Target, a bacterial BON domain-containing protein: MDQSNDPADVEMTRKIRDAITSSEGLSVNARNVKVITQGGSVVLRGPVESEQEKQTIESIARNAAGGGRVDNQLEVAPGT

Starting antibody Fv: VH: DVQLQESGPSLVKPSQTLSLTCSVTGDSIDNDPWSWIRKFPGNRLEYMGYVFPGGVKFYNPSLKSRISITRDTSKNQYYLDLNSVTTEDTATYYCANGGLVYWGQGTLVTVSA VL: DIVLTQSPATLSVTPGNSVSLSCRASQSVYSFLHWYQQKSHESPRLLIKYASKLESGIPSRFRGRGRGTRFRLSINSVETEDFGMYFCQQDMKPPMTFGGGTKLEIK

This is the structural model for those sequences.
Amino acid sequence: MDQSNDPADVEMTRKIRDAITSSEGLSVNARNVKVITQGGSVVLRGPVESEQEKQTIESIARNAAGGGRVDNQLEVAPGT
Amino acid sequence: DVQLQESGPSLVKPSQTLSLTCSVTGDSIDNDPWSWIRKFPGNRLEYMGYVFPGGVKFYNPSLKSRISITRDTSKNQYYLDLNSVTTEDTATYYCANGGLVYWGQGTLVTVSA
Amino acid sequence: DIVLTQSPATLSVTPGNSVSLSCRASQSVYSFLHWYQQKSHESPRLLIKYASKLESGIPSRFRGRGRGTRFRLSINSVETEDFGMYFCQQDMKPPMTFGGGTKLEIK
């Protein structure tokens, strides 16, 4: 899913980004996850440090999106 | 059918820690983020912060060094601790879900010597 | 923080007449502006979400409009149960903030 140019989707992406970057206790990777919105649907991509962090980012996005559809494609990628 | 109920002391002395409990019924606290809001005399509302499933938190920067929000999923409760209170912390304290749709009834906390 | 300025502070109205309440944001909140009613000894009640979407169970005499930095709540043909405090609230950018409120009272 590609980022939509629809103003409502762009505004939602910005809202979700602000919510993520304002939250405490998130790793650098989690703060930098990719957020993609189209037609009110949200996709999350990128590495996170744990399953807990993966679920937390989804919760932040879902809350910011007002309970809308969130496809959590985040990957737990602990250091090797 | 989600219900929230605040509990805790109604009087706290300056310099002490204000501690409140929110008891949630009708849903698990693992299903939503949970918030604290306060209303000062004169009708000013202040959003204090929230806690997410998994324990990640947001605190209003104005309170950051003094506030702690924690939760206990086994009791389906979450908590507010506000350190080093002054009379300016006198307010009605509300718990609410993250979307601010479900609110507790509010509890007045007075900070007075 | 995004500051929300509500005006007027107090609005006196005879039941049956219509009123409009204003909320101005210090920076754009797009449509992420919500309206609450709070009556004496009650918790806040969500009326309108996303500037214009009426919450389930709220009478259609309530209408919200606006986008960006300027928002209005209208009450067409005010009823006696409508008197109380009205707050706007933004959740575009943390921390969430509230306006100072408008008191709607009987004239």
């Amino acid at each position: 899913m590609d980022q939509s140019n629809d103003p409502a989707d762009v505004e939602m992406t910005r809202k979700i980004r602000d919510a993520i970057t304002s939250s405490e206790g998130l790793s650098v990777n989690a703060r930098n996850v990719k957020v993609i919105t189209q037609g009110g649907s949200v996709v999350l991509r990128g590495p996170v440090e744990s399953e807990q962090e993966k679920q937390t980012i989804e919760s932040i996005a879902r809350n910011a999106a007002g309970g809308g559809r969130v496809d959590n494609q985040l990957e737990v990628a602990p250091g090797t | 059918d989600v219900q929230l109920q605040e509990s805790g002391p109604s009087l706290v002395k300056p310099s002490q820690t204000l501690s409140l409990t929110c008891s949630v019924t009708g849903d698990s606290i693992d299903n939503d983020p949970w918030s604290w809001i306060r209303k000062f005399p004169g009708n000013r509302l202040e959003y204090m912060g929230y806690v997410f499933p998994g324990g990640v938190k947001f605190y209003n920067p104005s309170l950051k060094s003094r506030i702690s929000i924690t939760r206990d999923t086994s009791k389906n409760q979450y908590y507010l601790d506000l350190n080093s209170v002054t009379t300016e912390d006198t307010a009605t304290y509300y718990c609410a879900n993250g979307g601010l749709v479900y609110w507790g009834q509010g509890t007045l906390v007075t900070v007075s010597a | 923080d995004i500051v929300l300025t509500q005006s007027p502070a107090t609005l006196s109205v005879t039941p049956g007449n219509s009123v409009s309440l204003s909320c101005r944001a210090s920076q754009s909140v797009y449509s992420f502006l919500h309206w609450y009613q709070q009556k004496s000894h009650e918790s806040p009640r969500l009326l309108i979400k996303y500037a214009s979407k009426l919450e389930s169970g709220i009478p259609s005499r309530f209408r919200g409009r606006g986008r960006g930095t300027r928002f209005r709540l209208s009450i067409n043909s005010v009823e006696t149960e409508d008197f109380g405090m009205y707050f706007c609230q933004q959740d575009m950018k943390p921390p969430m903030t509230f306006g100072g409120g408008t008191k709607l009272e009987i004239k």

The starting Fv met two patches on the target. VH, mostly through CDR-H2, lay against the helix bearing Q52, T56, S59, I60 and N63, and reached across to S22, E24 and L26. VL faced a charged helical stretch containing E11, R14 and K15.

Numbering runs sequentially along each chain, not by an antibody scheme. Binder residues are marked VH or VL, and unmarked ones belong to the target. All structures and binding effects here were computed, not measured.

## Design 1: VH K57I

VH K57, in CDR-H2, made a backbone-to-backbone hydrogen bond with E24. With the swap in place, the Fv was predicted to bind about as before, so the starting design stayed.

Isoleucine kept that bond, and VH P53 picked up some packing against S59. A contact between main chains can survive a change of side chain, which probably explains the tolerance.

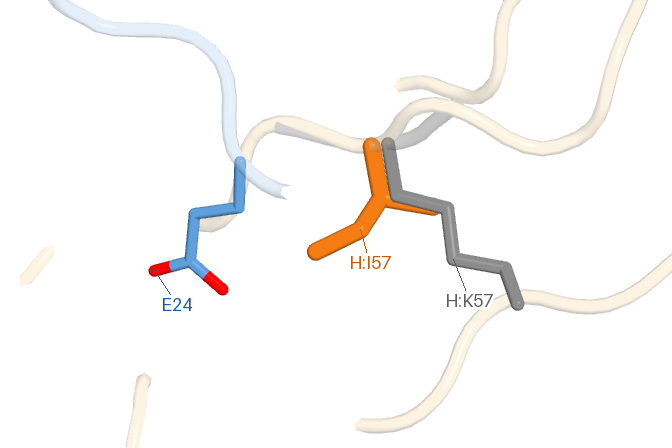
VH K57I beside E24, with the old side chain gray, the new one orange and target residues blue. In every panel, a dashed line is a polar contact in that particular model; the text follows the consensus of the predictions, so the two can differ.

## Design 2: VH F52K

VH F52, also in CDR-H2, packed against S59, I60 and N63. Lysine here left the starting design the far better predicted binder.

The variant could not be placed reliably on the target. A likely reason is that it put a charge beside nonpolar I60, with no acidic partner among the residues the ring had covered.

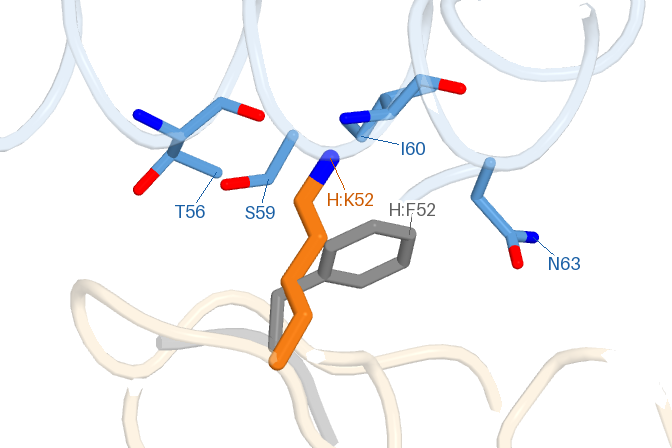
VH F52K laid onto the earlier design's pose, with T56, S59, I60 and N63.

## Design 3: VH F52V

This swap replaced the same ring over S59, I60 and N63 with a small, branched hydrocarbon. The predicted interface was weaker than the starting design's, and the swap was dropped.

No dependable pose emerged. Valine kept the position nonpolar but has less reach, and this version of the interface may have been unable to spare the ring's packing.

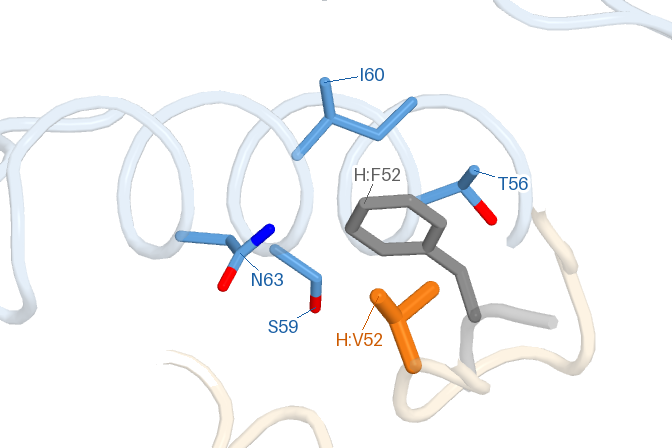
VH F52V with T56, S59, I60 and N63.

## Design 4: VL Y30L and VL Y50F

VL Y30, in CDR-L1, packed on E11 and hydrogen-bonded to R14, while VL Y50, in CDR-L2, only grazed K15, A65 and G66. In predicted binding, the double variant was impaired, and neither swap was kept.

Its placement was uncertain. Both swaps removed a hydroxyl, and leucine cannot offer R14 a side-chain hydrogen bond, but the loss could not be assigned to either one.

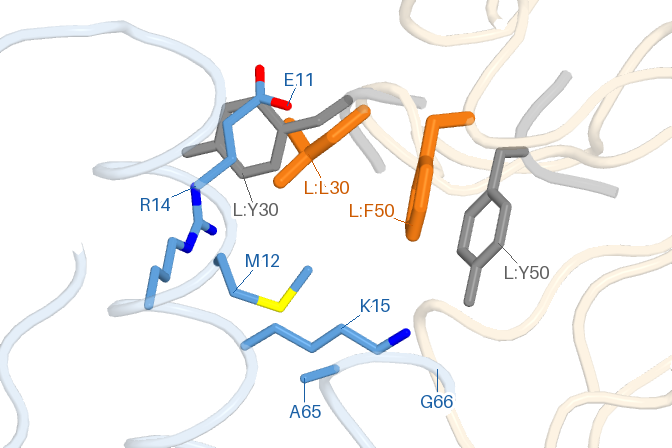
VL Y30L and VL Y50F with E11, M12, R14, K15, A65 and G66.

## Design 5: VH F52Q

Here a neutral, polar amide replaced the ring lying on S59, I60 and N63. The predicted call was a large reduction in binding, so the starting design remained.

Again there was no trustworthy pose. Glutamine did about as badly as lysine, and both did worse than valine, suggesting that this spot disfavored polar groups even without a charge.

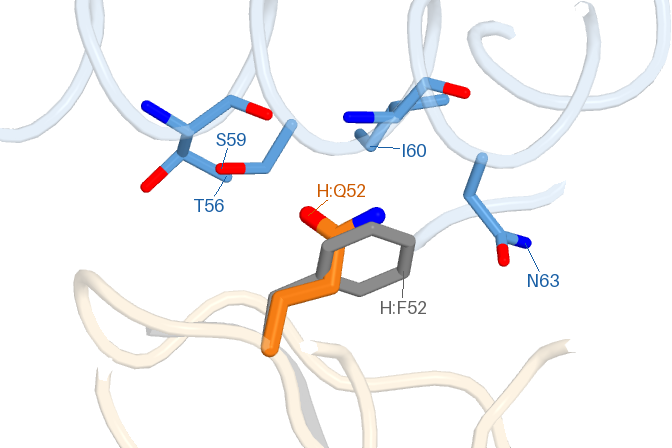
VH F52Q superposed on the earlier design's pose, with T56, S59, I60 and N63.

## Design 6: VH G54T

VH G54, in CDR-H2, hydrogen-bonded to Q52 through its backbone. With threonine there, the Fv was predicted to bind far more loosely, and the swap was discarded.

The complex was too uncertain to read contacts from. Threonine branches right next to the backbone, which may have strained a loop shape that glycine adopts easily.

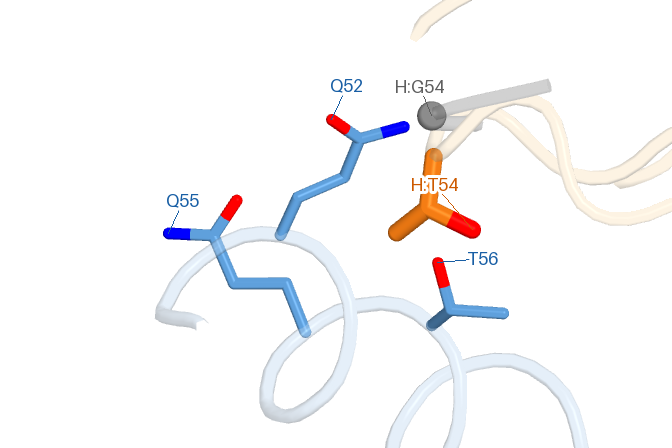
VH G54T laid onto the earlier design's pose, with Q52, Q55 and T56.

## Design 7: VH G99H and VL F32D

VH G99, in CDR-H3, just brushed N63, and VL F32, in CDR-L1, packed on E11, M12 and K15. The pair roughly matched the starting design as a predicted binder and was not carried forward.

VH H99 packed against N63 and hydrogen-bonded to it, while VL D32 packed on K15 and formed a salt bridge with it. However, the ring's contacts with E11 and M12 disappeared, and R14 lost both its hydrogen bond to VL Y30 and its packing with VL M92. Gains and losses may have cancelled.

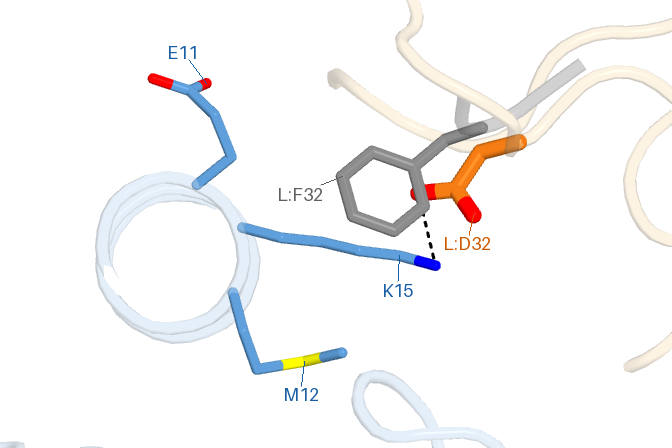
VL F32D with E11, M12 and K15.

## Design 8: VL F32Y

This swap added a hydroxyl to the ring resting on E11, M12 and K15. The predicted interface was better than the starting one, making this the best design so far.

VL Y32 packed only on K15 and showed no new hydrogen bond, so the contacts did not explain the gain. Tyrosine may simply suit a charged surface, keeping a ring to lie along the lysine while presenting a more polar edge.

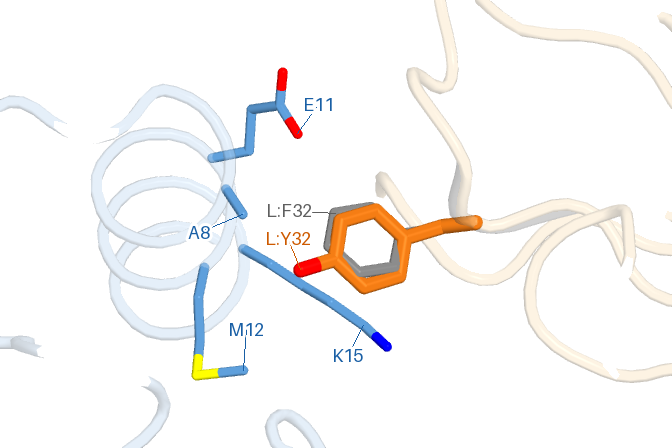
VL F32Y with A8, E11, M12 and K15.

## Design 9: VL M92E

VL M92, in CDR-L3, packed against R14 and K15. Binding-wise, the glutamate variant was predicted to be impaired relative to the best design so far, and it was set aside.

VL E92 formed a salt bridge with R14 but also sat near the like-charged E11. Next door, VL D91 traded its salt bridge with K15 for a backbone hydrogen bond. The new ion pair probably did not make up for these changes and the lost methionine packing.

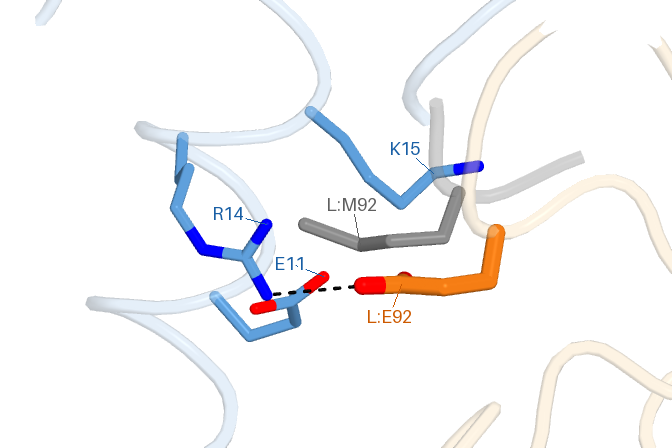
VL M92E with E11, R14 and K15.

## Design 10: VL M92D

The shorter acid now replaced the methionine lying on R14 and K15. The prediction was essentially no change in binding, so VL M92 stayed.

VL D92 made a salt bridge and a backbone hydrogen bond with R14, again close to E11. VL K93 packed on R14, bringing two positive charges together. Lost were the VL Y30 hydrogen bond to R14, the salt bridge from framework residue VL R67 to E11, and VL P94's packing on S22. Unlike glutamate, aspartate spared the VL D91 bridge to K15, which may be why it broke even.

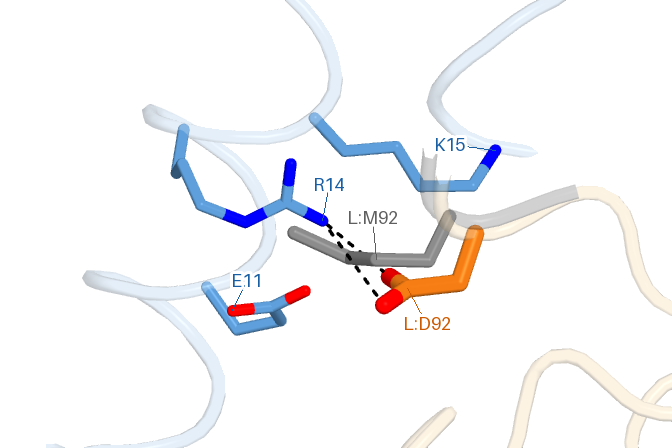
VL M92D with E11, R14 and K15.

## Design 11: VH G54L

In the best design so far, VH G54 made only glancing contact with Q52 and T56. With leucine installed, the Fv was expected to bind about as tightly as before, and glycine was retained.

VH L54 packed on Q52, but VH P53 lost its backbone hydrogen bond to T56, plausibly an even trade. Since the larger leucine was tolerated, threonine's trouble was more likely its branching or polarity than its size, although the two were tested in slightly different backgrounds.

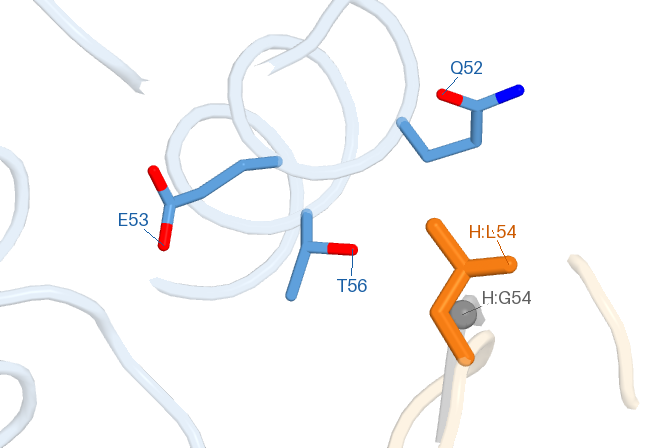
VH G54L with Q52, E53 and T56.

## Design 12: VH P53Y and VL Y32V

VH P53, in CDR-H2, made a backbone hydrogen bond to T56, and VL Y32 packed on K15. Against this pair, the best design so far remained the stronger predicted binder by a wide margin.

No convincing pose was found. Losing proline may have loosened CDR-H2, the incoming ring may have crowded the helix, or valine may have covered K15 poorly. The two swaps could not be judged separately.

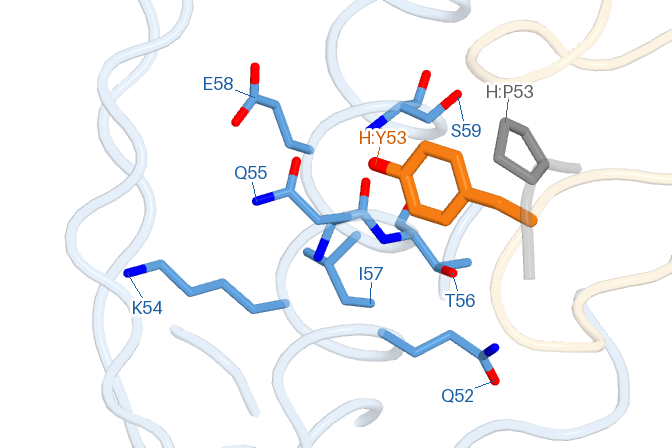
VH P53Y superposed on the earlier design's pose, with Q52, K54, Q55, T56, I57, E58 and S59.

## Design 13: VL Y30W and VL K93N

VL Y30 packed on E11 and hydrogen-bonded to R14, while VL K93, in CDR-L3, lightly touched D18. The predicted interface was worse than that of the best design so far, and both swaps were dropped.

VL W30 packed on P7 and E11 and hydrogen-bonded to E11, and VL N93 still only skimmed D18. VL Y50 gained packing on G66, but VL M92 shifted from R14 toward E11, and VL R67 lost its salt bridge to E11. The bulkier ring may have disturbed this charged network, though a role for VL K93N could not be excluded.

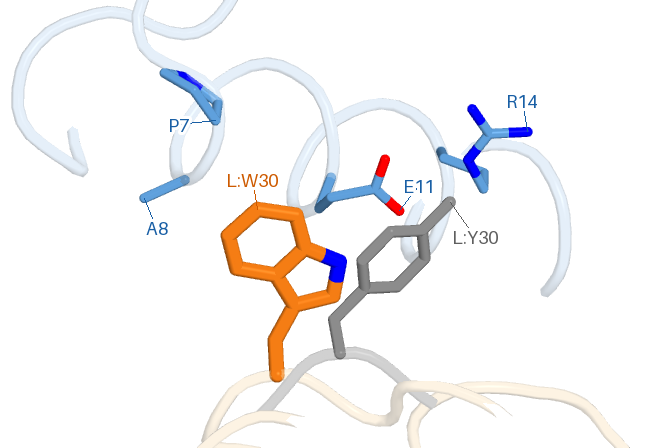
VL Y30W with P7, A8, E11 and R14.

## Design 14: VH G99L and VL S31Q

VH G99 had only a fleeting contact with N63, and VL S31, in CDR-L1, had no consistent partner. Predicted binding was improved, and this became the best design so far, with both swaps joining VL F32Y.

VH L99 packed on N63 and G66, where the helix runs into a loop, while VL Q31 merely grazed E11. Leucine filling space that glycine left empty seemed the likelier explanation, but neither swap was tested alone.

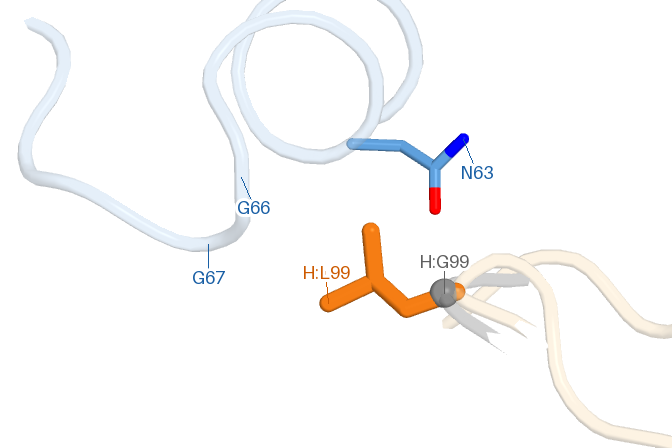
VH G99L with N63, G66 and G67.

## Design 15: VH F52V

VH F52 still packed on S59, I60 and N63, now in an Fv carrying VH G99L, VL S31Q and VL F32Y. This time the predicted call was enhanced binding, and valine was kept.

VH V52 packed on T56 and I60. The same swap had hurt in design 3, so its effect depended on the background. Perhaps VH L99's packing on N63 made the large ring dispensable and let a compact side chain settle against the helix, although either VL swap could also have mattered.

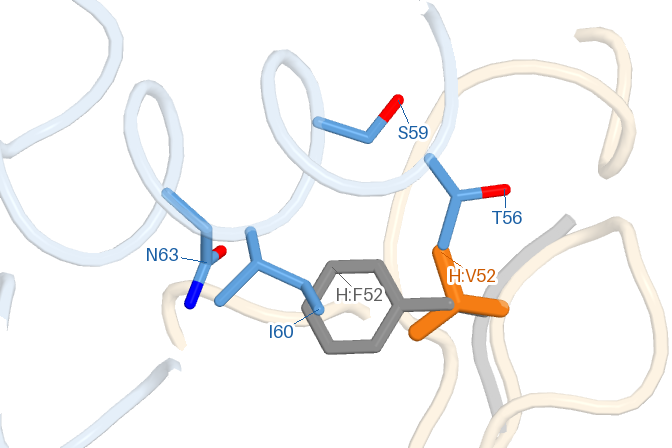
VH F52V with T56, S59, I60 and N63.

## The final design

Design 15 was the best overall, combining VH F52V, VH G99L, VL S31Q and VL F32Y. It was predicted to bind far better than the start, with a confidently modelled interface.

Final sequences: VH: DVQLQESGPSLVKPSQTLSLTCSVTGDSIDNDPWSWIRKFPGNRLEYMGYVVPGGVKFYNPSLKSRISITRDTSKNQYYLDLNSVTTEDTATYYCANGLLVYWGQGTLVTVSA VL: DIVLTQSPATLSVTPGNSVSLSCRASQSVYQYLHWYQQKSHESPRLLIKYASKLESGIPSRFRGRGRGTRFRLSINSVETEDFGMYFCQQDMKPPMTFGGGTKLEIK

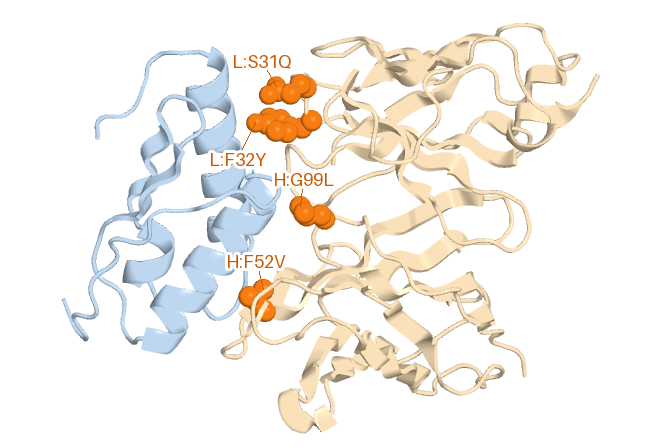
The whole final complex, with the target pale blue, the binder pale orange and the side chains that differ from the start as orange spheres.

## What this target wants

On the VH side, the predictions favored nonpolar packing along the T56 to N63 helix: VH V52 on T56 and I60, VH P33 on N63, and VH L99 on N63 and G66. VH V56 covered G25, L26 and T56, and VH F58 lay on S22. Backbone hydrogen bonds from VH N31, P53, K57 and L99 surrounded this packing, along with a VH D32 salt bridge to R62 and a VH Y50 hydrogen bond to S23.

On the VL side, they favored tyrosines at VL 30 and 32, lying on E11 and K15, with opposite charges at VL R67 for E11 and VL D91 for K15. Uncharged VL M92 covered R14 and K15, and VL P94 rested on D18 and S22.

The predictions argued against lysine or glutamine at VH 52 and threonine at VH 54, and showed no benefit from an acid at VL 92, where reaching R14 also meant approaching E11. Replacing VL Y30 or VH P53 looked risky, though only paired swaps tested them. At VH 52, they favored valine over phenylalanine only once the other three swaps were present.